# Mutations in a nanobody designed against a xylose isomerase-like TIM barrel protein

The starting design was a 119-residue nanobody (VHH), set against a helix and neighbouring loops of a xylose isomerase-like TIM barrel domain-containing protein from a Verrucomicrobiota bacterium. All structures and binding outcomes here were predicted by computer, not measured.

Target sequence: MLDEIAAPHVGYWHDMGHIQIKENLGFLDHAEWLRTIAHRTIGCHMQDVNWPGQDHQPPFLGDMKLEPLTRLLPENCQIVWELSPRLSSEEVIQSRGIWKERFGE

Starting nanobody, numbered sequentially like the target: QVQLVESGGGLVQAGGSLRLSCAASGSIGKYNVMGWYRQAPGKQRELVAAITVVDKLKYADSVKGRFTISRDNAKNTVYLQMNSLKPGDTAVYYCNLALVSYGYYPEYWGQGTQVTVSS

This is the structural model for those sequences.
Amino acid sequence: MLDEIAAPHVGYWHDMGHIQIKENLGFLDHAEWLRTIAHRTIGCHMQDVNWPGQDHQPPFLGDMKLEPLTRLLPENCQIVWELSPRLSSEEVIQSRGIWKERFGE
Amino acid sequence: QVQLVESGGGLVQAGGSLRLSCAASGSIGKYNVMGWYRQAPGKQRELVAAITVVDKLKYADSVKGRFTISRDNAKNTVYLQMNSLKPGDTAVYYCNLALVSYGYYPEYWGQGTQVTVSS
């Protein structure tokens, strides 16, 4: 879909959860995709996924190998968290704490 | 709205084989994972094997080389061929269907079928 509208000036926003779901189902390799599209990537919708498809989980509290995947994003990539509104404040705080520990943010 | 009908469990001697079947009724969409979990008394339910609509496979290490999962997408049916059974395979086996859609991922479980492997 994105490739159909991918004129050179249109930046790519990576959906961490949707692509992980596609990998879980057998349609692609998530890390290979990130490396392939990195030169066009300007932003990321960040989330974790419980296998096989429960998305919108707080980063680091799901089943993904999230840190190595996140390190494949370009340095200037804008990151926007995509969380379920059903999450407790405790889960969000825990997730943010782990994120700060791993990425210094 | 989705029902899972399991069959094929029973009592078997060590070294024997069983074949489990699970048919899903109702609408299960294009993107799903079917599989088998098991639970022995006092233990947590664990994944045994899963298969996607494009035949991507996942097996527990303890069953690799002995169990084979397959599916018939036309019948929405998953099969587990269990060979070289051991007493440690004794458990209730549950069929699982996970429907996969962005933001919506219901799971359905069969009622379970007992597999008992005698020494």
């Amino acid at each position: 879909m994105l490739d159909e509208i991918a004129a050179p000036h249109v930046g790519y926003w990576h959906d961490m959860g949707h692509i992980q779901i596609k990998e879980n189902l057998g349609f692609l390799d998530h890390a290979e995709w990130l490396r392939t599209i990195a030169h066009r990537t300007i932003g990321c919708h960040m989330q974790d996924v419980n296998w096989p498809g429960q998305d919108h989980q707080p980063p680091f509290l799901g089943d993904m190998k999230l840190e190595p995947l996140t390190r494949l994003l370009p340095e200037n990539c804008q990151i926007v968290w995509e969380l379920s509104p059903r999450l407790s404040s405790e889960e969000v705080i825990q997730s943010r704490g782990i994120w700060k520990e791993r990425f210094g943010e | 709205q989705v029902q899972l009908v399991e069959s094929g469990g029973g009592l078997v001697q060590a070294g024997g084989s069983l074949r489990l079947s699970c048919a899903a009724s109702g609408s299960i969409g294009k993107y799903n994972v079917m599989g088998w979990y098991r639970q022995a008394p006092g233990k947590q339910r664990e994944l045994v094997a899963a298969i996607t609509v494009v035949d991507k496979l996942k097996y527990a290490d303890s069953v690799k080389g002995r169990f084979t999962i397959s599916r018939d997408n036309a019948k929405n049916t998953v099969y587990l061929q269990m060979n070289s059974l051991k007493p440690g395979d004794t458990a209730v086996y549950y069929c699982n269907l996970a429907l996969v859609s962005y933001g919506y991922y219901p799971e359905y479980w069969g009622q379970g079928t007992q597999v008992t492997v005698s020494s």

The binder's CDR1 and CDR2 covered two patches. Tyr31, Thr52, Val54 and Lys56 met the target's Glu23–Phe27 stretch, while Val33, Ala50 and Lys58 gathered around target Trp51. CDR3 reached target His18, Ile21, Leu25 and the Gly53–Asp55 loop. Each variant was made from the running best and compared with it.

## T52K/K56R/Y102R

With T52K/K56R/Y102R, computed binding went down sharply, and no reliable pose emerged. In CDR2, Thr52 and Lys56 had donated hydrogen bonds to the target backbone at Leu25 and Glu23, respectively, while CDR3 Tyr102 had rested on target His18 and Ile21. Long, charged replacements may have disrupted this fit, but their separate effects were unknown.

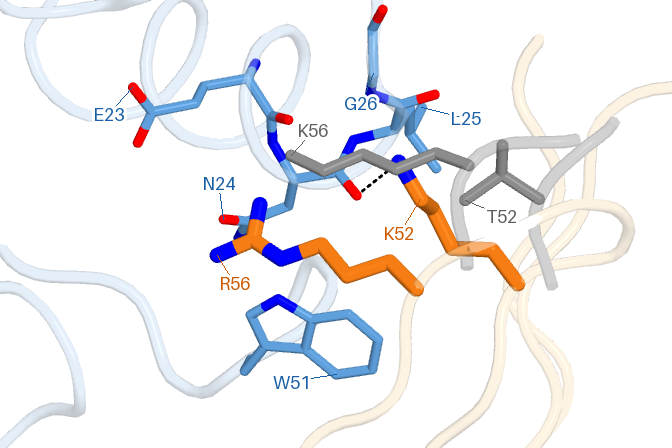
T52K and K56R near target Glu23, Leu25 and Gly26, with old side chains gray, new ones orange and target residues blue. These views use one predicted model apiece and draw its polar contacts as dashes; the text goes by what most predictions agree on, which may be fewer bonds.

## Y31R

Y31R, in CDR1, was predicted to be neutral and was not adopted. Arginine kept the tyrosine's contact with target Leu25 but lost Phe27, suggesting that the aromatic ring contributed little.

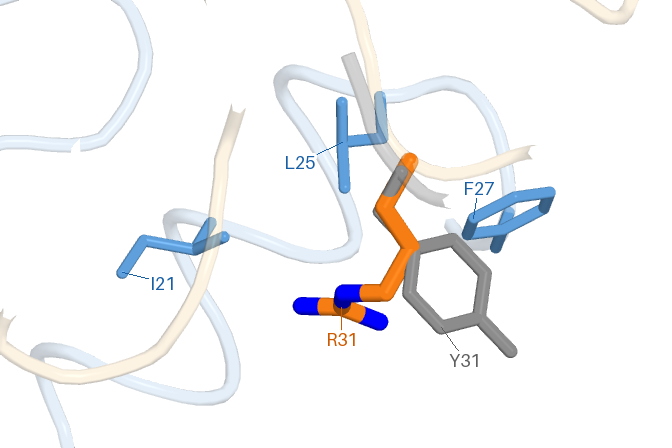
Y31R beside target Ile21, Leu25 and Phe27.

## L99N

L99N improved the modelled interface and became the running best. Neither leucine nor asparagine at this CDR3 position touched the target consistently, so the effect was probably indirect, perhaps through loop shape. Binder Asn32, framework Leu47 and Val100 gained contacts with target Leu25, Trp51 and Pro52, respectively, while Tyr31 left the interface.

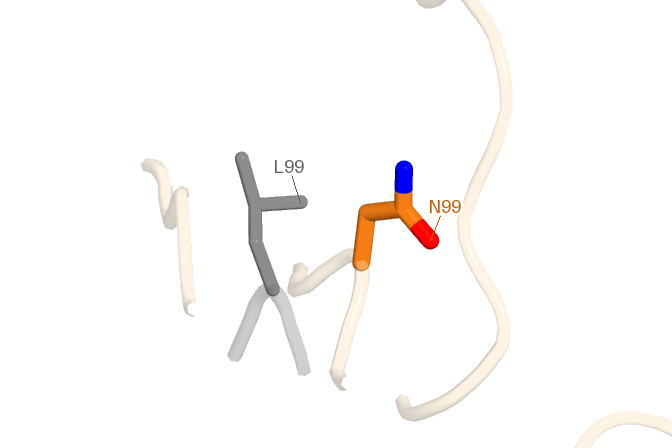
L99N, with no target residue near enough to be drawn.

## K58T/V100F

K58T/V100F was predicted to be strongly deleterious, leaving no dependable pose. Binder Lys58 had lain against target Trp51, and Val100 against Pro52. Threonine may have been too short to replace lysine's hydrocarbon stem, or phenylalanine too large for valine's place.

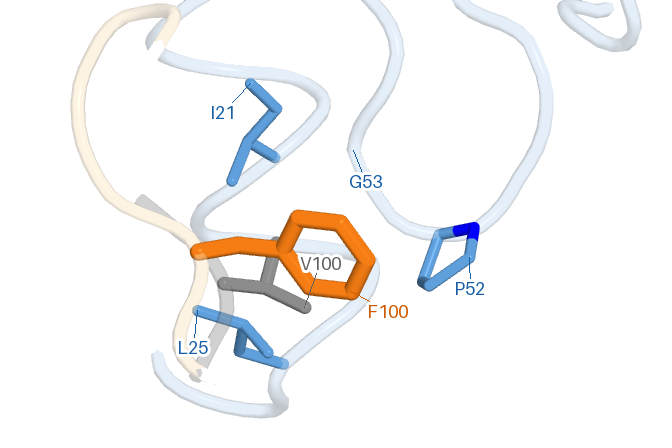
V100F among target Ile21, Leu25, Pro52 and Gly53.

## T52S/V54T/A98S

Computed binding went up with T52S/V54T/A98S, and all three mutations were carried forward. In CDR2, Ser52 preserved the hydrogen bond to the backbone of target Leu25. Thr54, shaped like valine but bearing a hydroxyl, added another while still touching Gly26 and Phe27. That bond was a plausible, though not isolated, source of the gain. CDR3 Ser98 made no lasting contact, and Tyr102 lost interactions with target Asp15, Gly17 and Gln47 that it had formed in the L99N design.

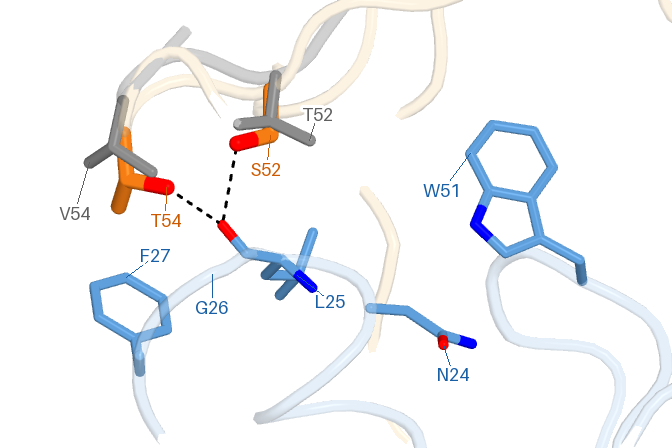
V54T and T52S along target Leu25, Gly26 and Phe27.

## Y102D

The modelled interface deteriorated with Y102D. The CDR3 tyrosine had covered target His18 and Ile21. Aspartate formed a hydrogen bond with His18, but gave up Ile21 and brought a negative charge close to target Asp55. Repulsion probably outweighed the new bond.

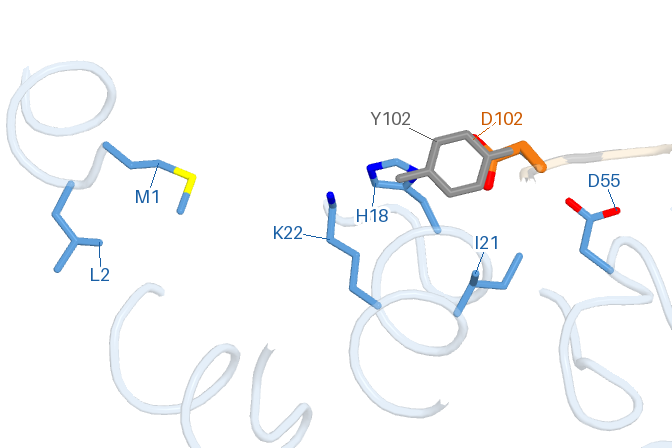
Y102D near target His18, Ile21 and Asp55.

## T54Y/S101E/G103N

T54Y/S101E/G103N caused a large drop in computed binding. Tyr54 still touched target Leu25–Phe27 but lacked the threonine's hydrogen bond. In CDR3, Asn103 lost the bond from the glycine's backbone to target Asp55, and Tyr102 left His18 and Ile21. Glu101, replacing a serine that had only grazed the target, formed a salt bridge with target Lys22, which apparently could not offset these losses.

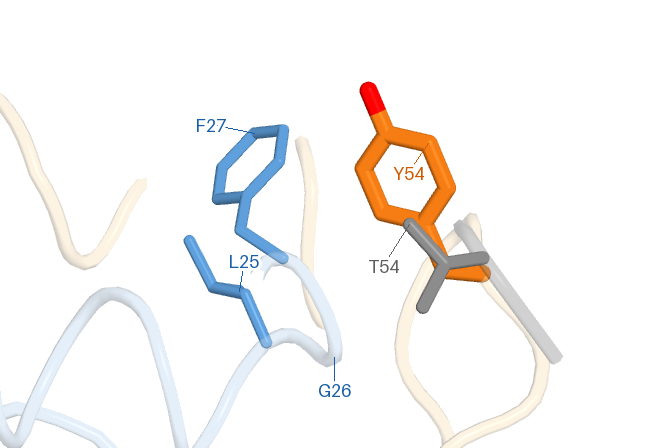
T54Y against target Leu25, Gly26 and Phe27.

## Y31D/L57T

Y31D/L57T left computed binding essentially unchanged and was set aside. Binder Asp31 reached target Leu25, whereas Tyr31 had made no steady contact. Position 57 in CDR2 stayed off the interface. Binder Val33 and Val100 gained contacts while Asn32, Tyr102 and Tyr105 lost some, changes that may have cancelled out.

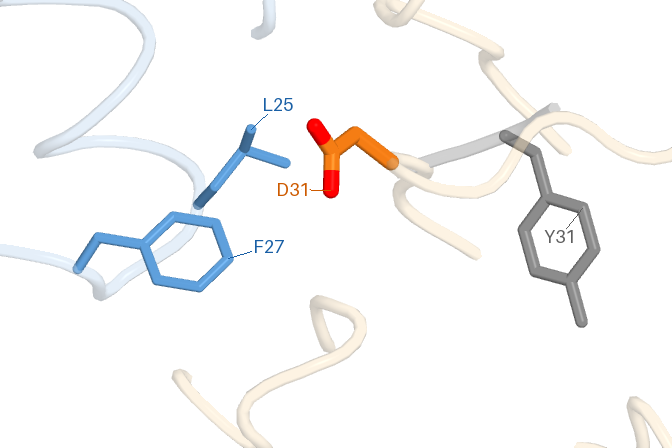
Y31D near target Leu25 and Phe27, with the old binder laid onto the new pose.

## N32K/K56N/K58L

N32K/K56N/K58L was predicted to be highly deleterious, and the complex could not be placed with confidence. CDR1 Asn32 had touched target Leu25, while CDR2 Lys56 had bonded to the Glu23 backbone and Lys58 had flanked Trp51. Shortening both lysines may have weakened both patches at once, although the longer residue at 32 could also have interfered.

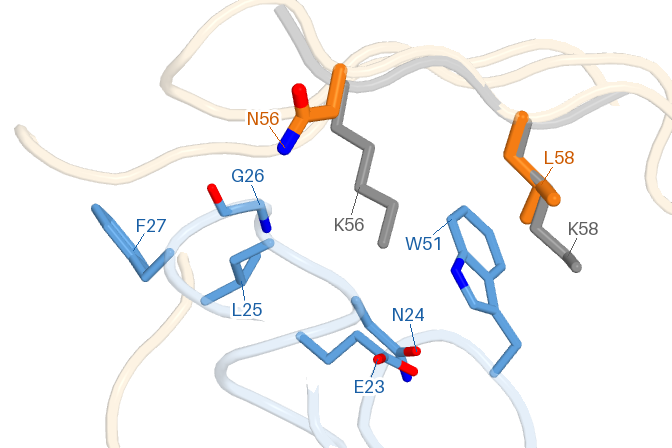
K56N and K58L near target Glu23, Gly26 and Trp51, with the variant laid onto the earlier design's pose.

## T54V/L57T

With T54V/L57T, the modelled interface deteriorated markedly. The restored valine touched target Gly26 and Phe27 but could not hydrogen-bond to Leu25, and binder Tyr102 regained Asp15 and Gly17 without rescuing the variant. Because Thr57 made no steady contact and had appeared in a neutral variant, the missing hydroxyl at 54 was the likelier cause.

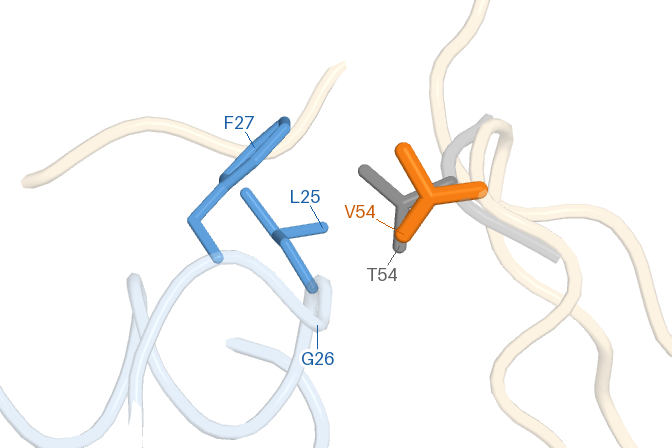
T54V beside target Leu25, Gly26 and Phe27.

## Y31D/P106A

Y31D/P106A was predicted to be beneficial and became the running best. Asp31 again reached target Leu25, while CDR3 position 106 had no regular contact before or after. Binder Val33 and Ser98 gained target Pro52, and Val100 gained Leu25, although Asn32 lost Leu25 and Thr54 lost Gly26. Since Y31D/L57T had been neutral, removing the proline may have helped CDR3 settle, but neither mutation was tested alone.

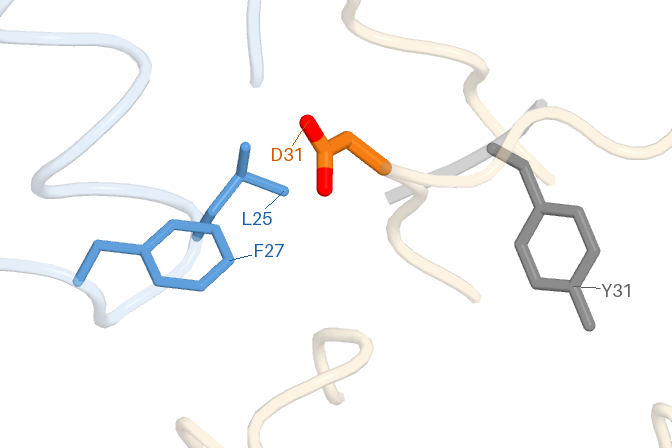
Y31D beside target Leu25 and Phe27, with the earlier binder superimposed on the new pose.

## S52M

S52M lowered computed binding. Methionine spanned target Leu25 and Trp51 but gave up the serine's hydrogen bond to the Leu25 backbone, and binder Lys56 lost its Leu25 contact. This CDR2 position appeared to need a small hydroxyl-bearing residue more than extra hydrophobic surface.

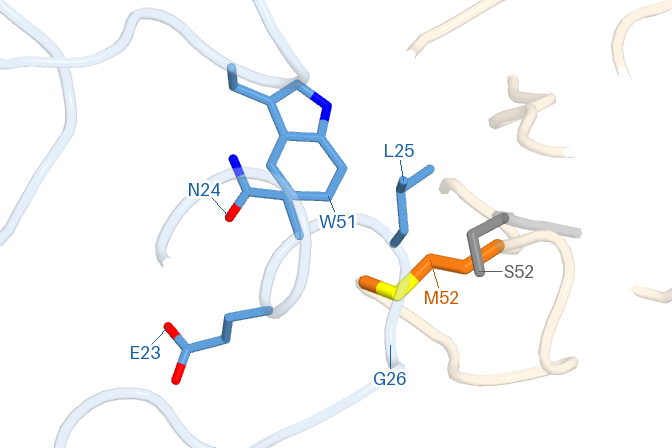
S52M near target Leu25, Gly26 and Trp51.

## V100I/G103R/Y105N

Computed binding fell steeply with the CDR3 mutations V100I/G103R/Y105N. Ile100 retained target Leu25 and Pro52 but lost Ile21 and Gly53, and Arg103 lost the glycine's bond to Asp55. Asn105 bonded to the Gly53 backbone in place of the tyrosine's broad cover of Pro52–Gln54. Any of these changes could have loosened the loop's fit.

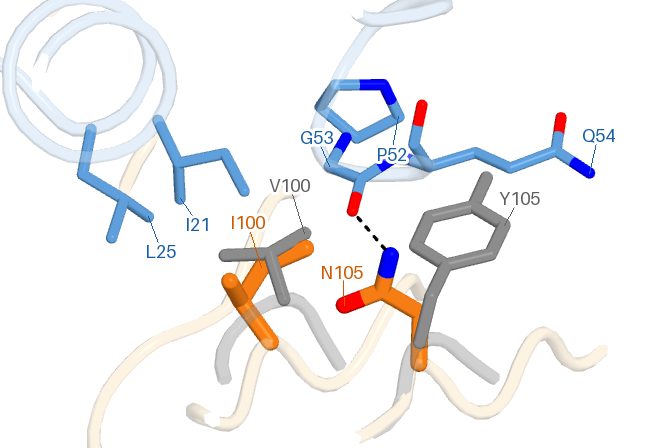
V100I and Y105N near target Leu25, Pro52, Gly53 and Gln54.

## A50P/G103S

A50P/G103S was predicted to be severely deleterious. CDR2 Pro50 touched target Trp51 as alanine had, but binder Val33, Leu47 and Lys58 all lost that ring, perhaps because proline distorted the strand. Ser103 only brushed target Asp55 and His56, without the glycine's hydrogen bond. Either mutation could have been responsible.

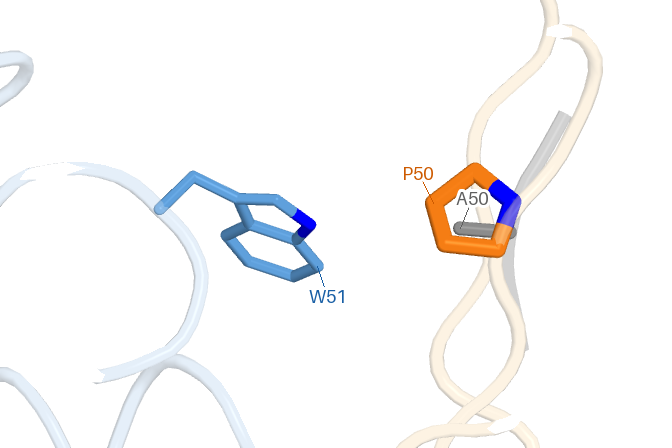
A50P next to target Trp51.

## D31L/Y102R

D31L/Y102R made little difference to computed binding and was not kept. Binder Leu31 added target Phe27 to the Leu25 contact. In the running best, Tyr102 formed hydrogen bonds with target Asp15 and Gln47 and touched Gly17, His18, Ile21, Asp55 and His56, whereas Arg102 held none of these. Either leucine compensated or the tyrosine mattered less than its contacts implied.

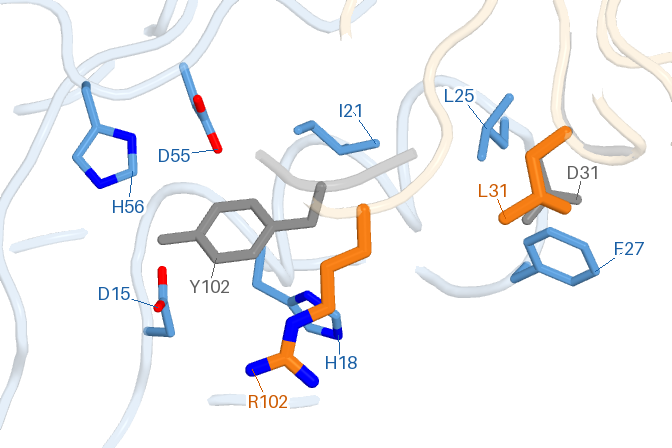
Y102R and D31L with target Asp15, His18, Leu25, Phe27 and Asp55.

## D31P

D31P was predicted to be deleterious. Proline kept the aspartate's contact with target Leu25, yet binder Val33 and Leu47 lost Trp51. Since position 31 had tolerated very different side chains, proline's constraint on the CDR1 backbone was a likely explanation.

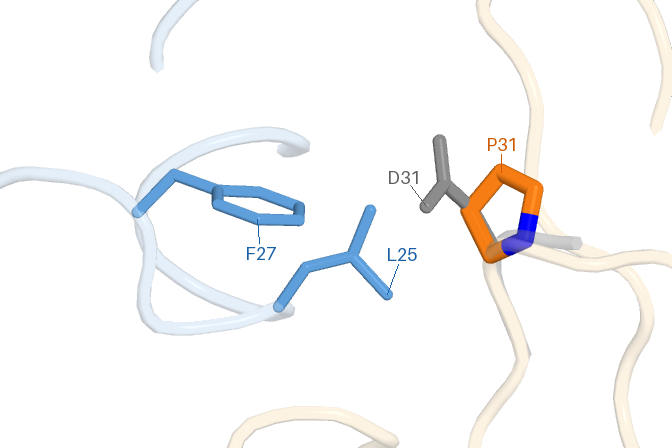
D31P near target Leu25 and Phe27.

## Y102F

The modelled interface held roughly steady with Y102F, and the tyrosine was retained. Phenylalanine lay against target His18, Ile21 and Lys22 but, lacking a hydroxyl, made no hydrogen bonds to Asp15 or Gln47. Those bonds therefore seemed dispensable.

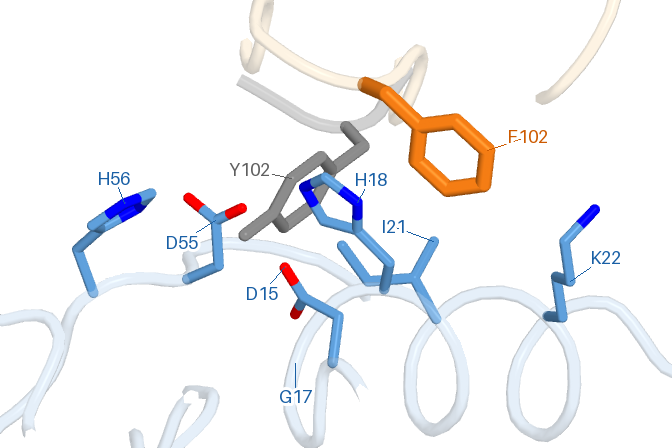
Y102F among target Asp15, His18, Ile21 and Lys22.

## K56Y

Computed binding went down with K56Y. The new CDR2 ring touched target Asn24, Gly26 and Trp51, but the lysine's hydrogen bond to the Glu23 backbone disappeared, as did binder Leu47's contact with Trp51. A flexible amine probably suited this site, near the end of a target helix, better than an aromatic ring.

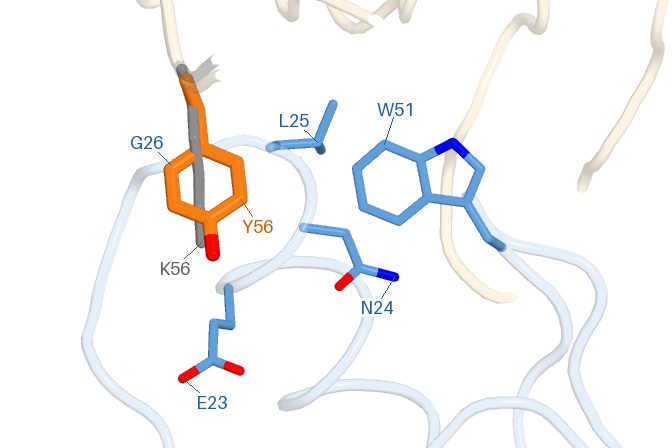
K56Y near target Glu23, Asn24, Gly26 and Trp51.

## V33L/S52R/Y105W

V33L/S52R/Y105W greatly reduced computed binding and yielded no trustworthy pose. Binder Val33 had sat against target Trp51 and Pro52, Ser52 had bonded to Leu25, and Tyr105 had covered Pro52–Gln54. Each replacement was larger, so crowding was plausible, though no single mutation could be blamed.

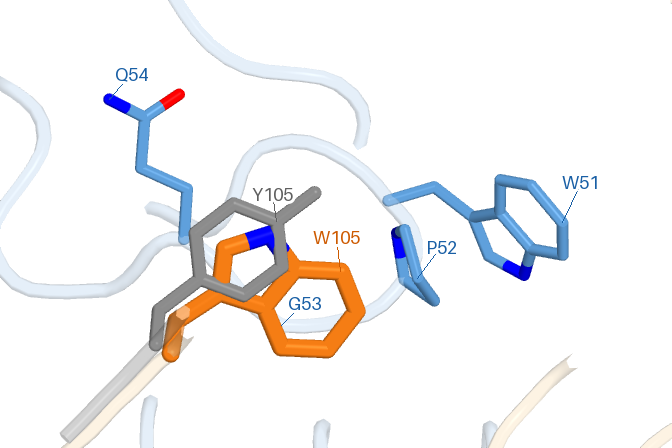
Y105W near target Pro52, Gly53 and Gln54, with the variant laid onto the earlier design's pose.

## The final design

The best design overall carried Y31D/T52S/V54T/A98S/L99N/P106A. Its computed binding was far above that of the starting design, and its interface was predicted with moderate confidence.

Final sequence: QVQLVESGGGLVQAGGSLRLSCAASGSIGKDNVMGWYRQAPGKQRELVAAISVTDKLKYADSVKGRFTISRDNAKNTVYLQMNSLKPGDTAVYYCNLSNVSYGYYAEYWGQGTQVTVSS

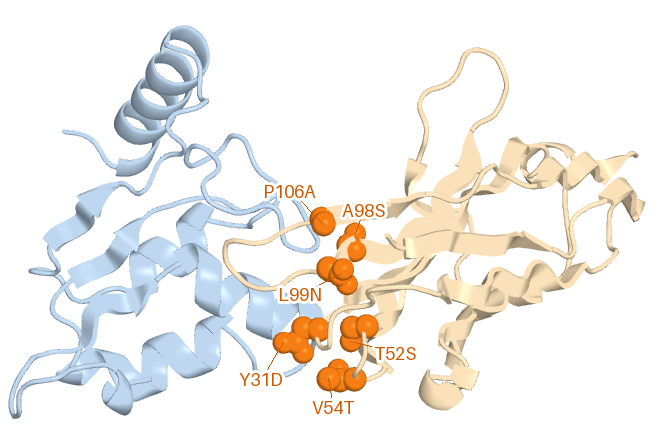
The whole final complex, with the target pale blue, the binder pale orange and side chains that differ from the start shown as orange spheres.

## What the predictions favored

Along target Glu23–Phe27, the predictions favored side chains that hydrogen-bonded to the backbone: serine or threonine at binder position 52, threonine at 54 and lysine at 56. Every variant that gave up one of these bonds fared worse, even when it added nonpolar contacts.

Around target Trp51 and Pro52, they favored compact nonpolar residues, namely binder Val33, Leu47 and Ala50, together with the long stem of Lys58. In CDR3, they favored Val100 between target Leu25 and Pro52, Gly103 with its backbone bonded to Asp55, and Tyr105 over Pro52–Gln54. Evidence for these preferences came mainly from combined mutations and was less certain.

Binder positions 31 and 102 were more permissive, and some gains accompanied changes outside the contact surface, notably Asn99. The predictions argued against bulky residues at 52, 54 and 56, a negative charge at 102 near target Asp55, proline at 31 and possibly 50, and probably any replacement of Gly103.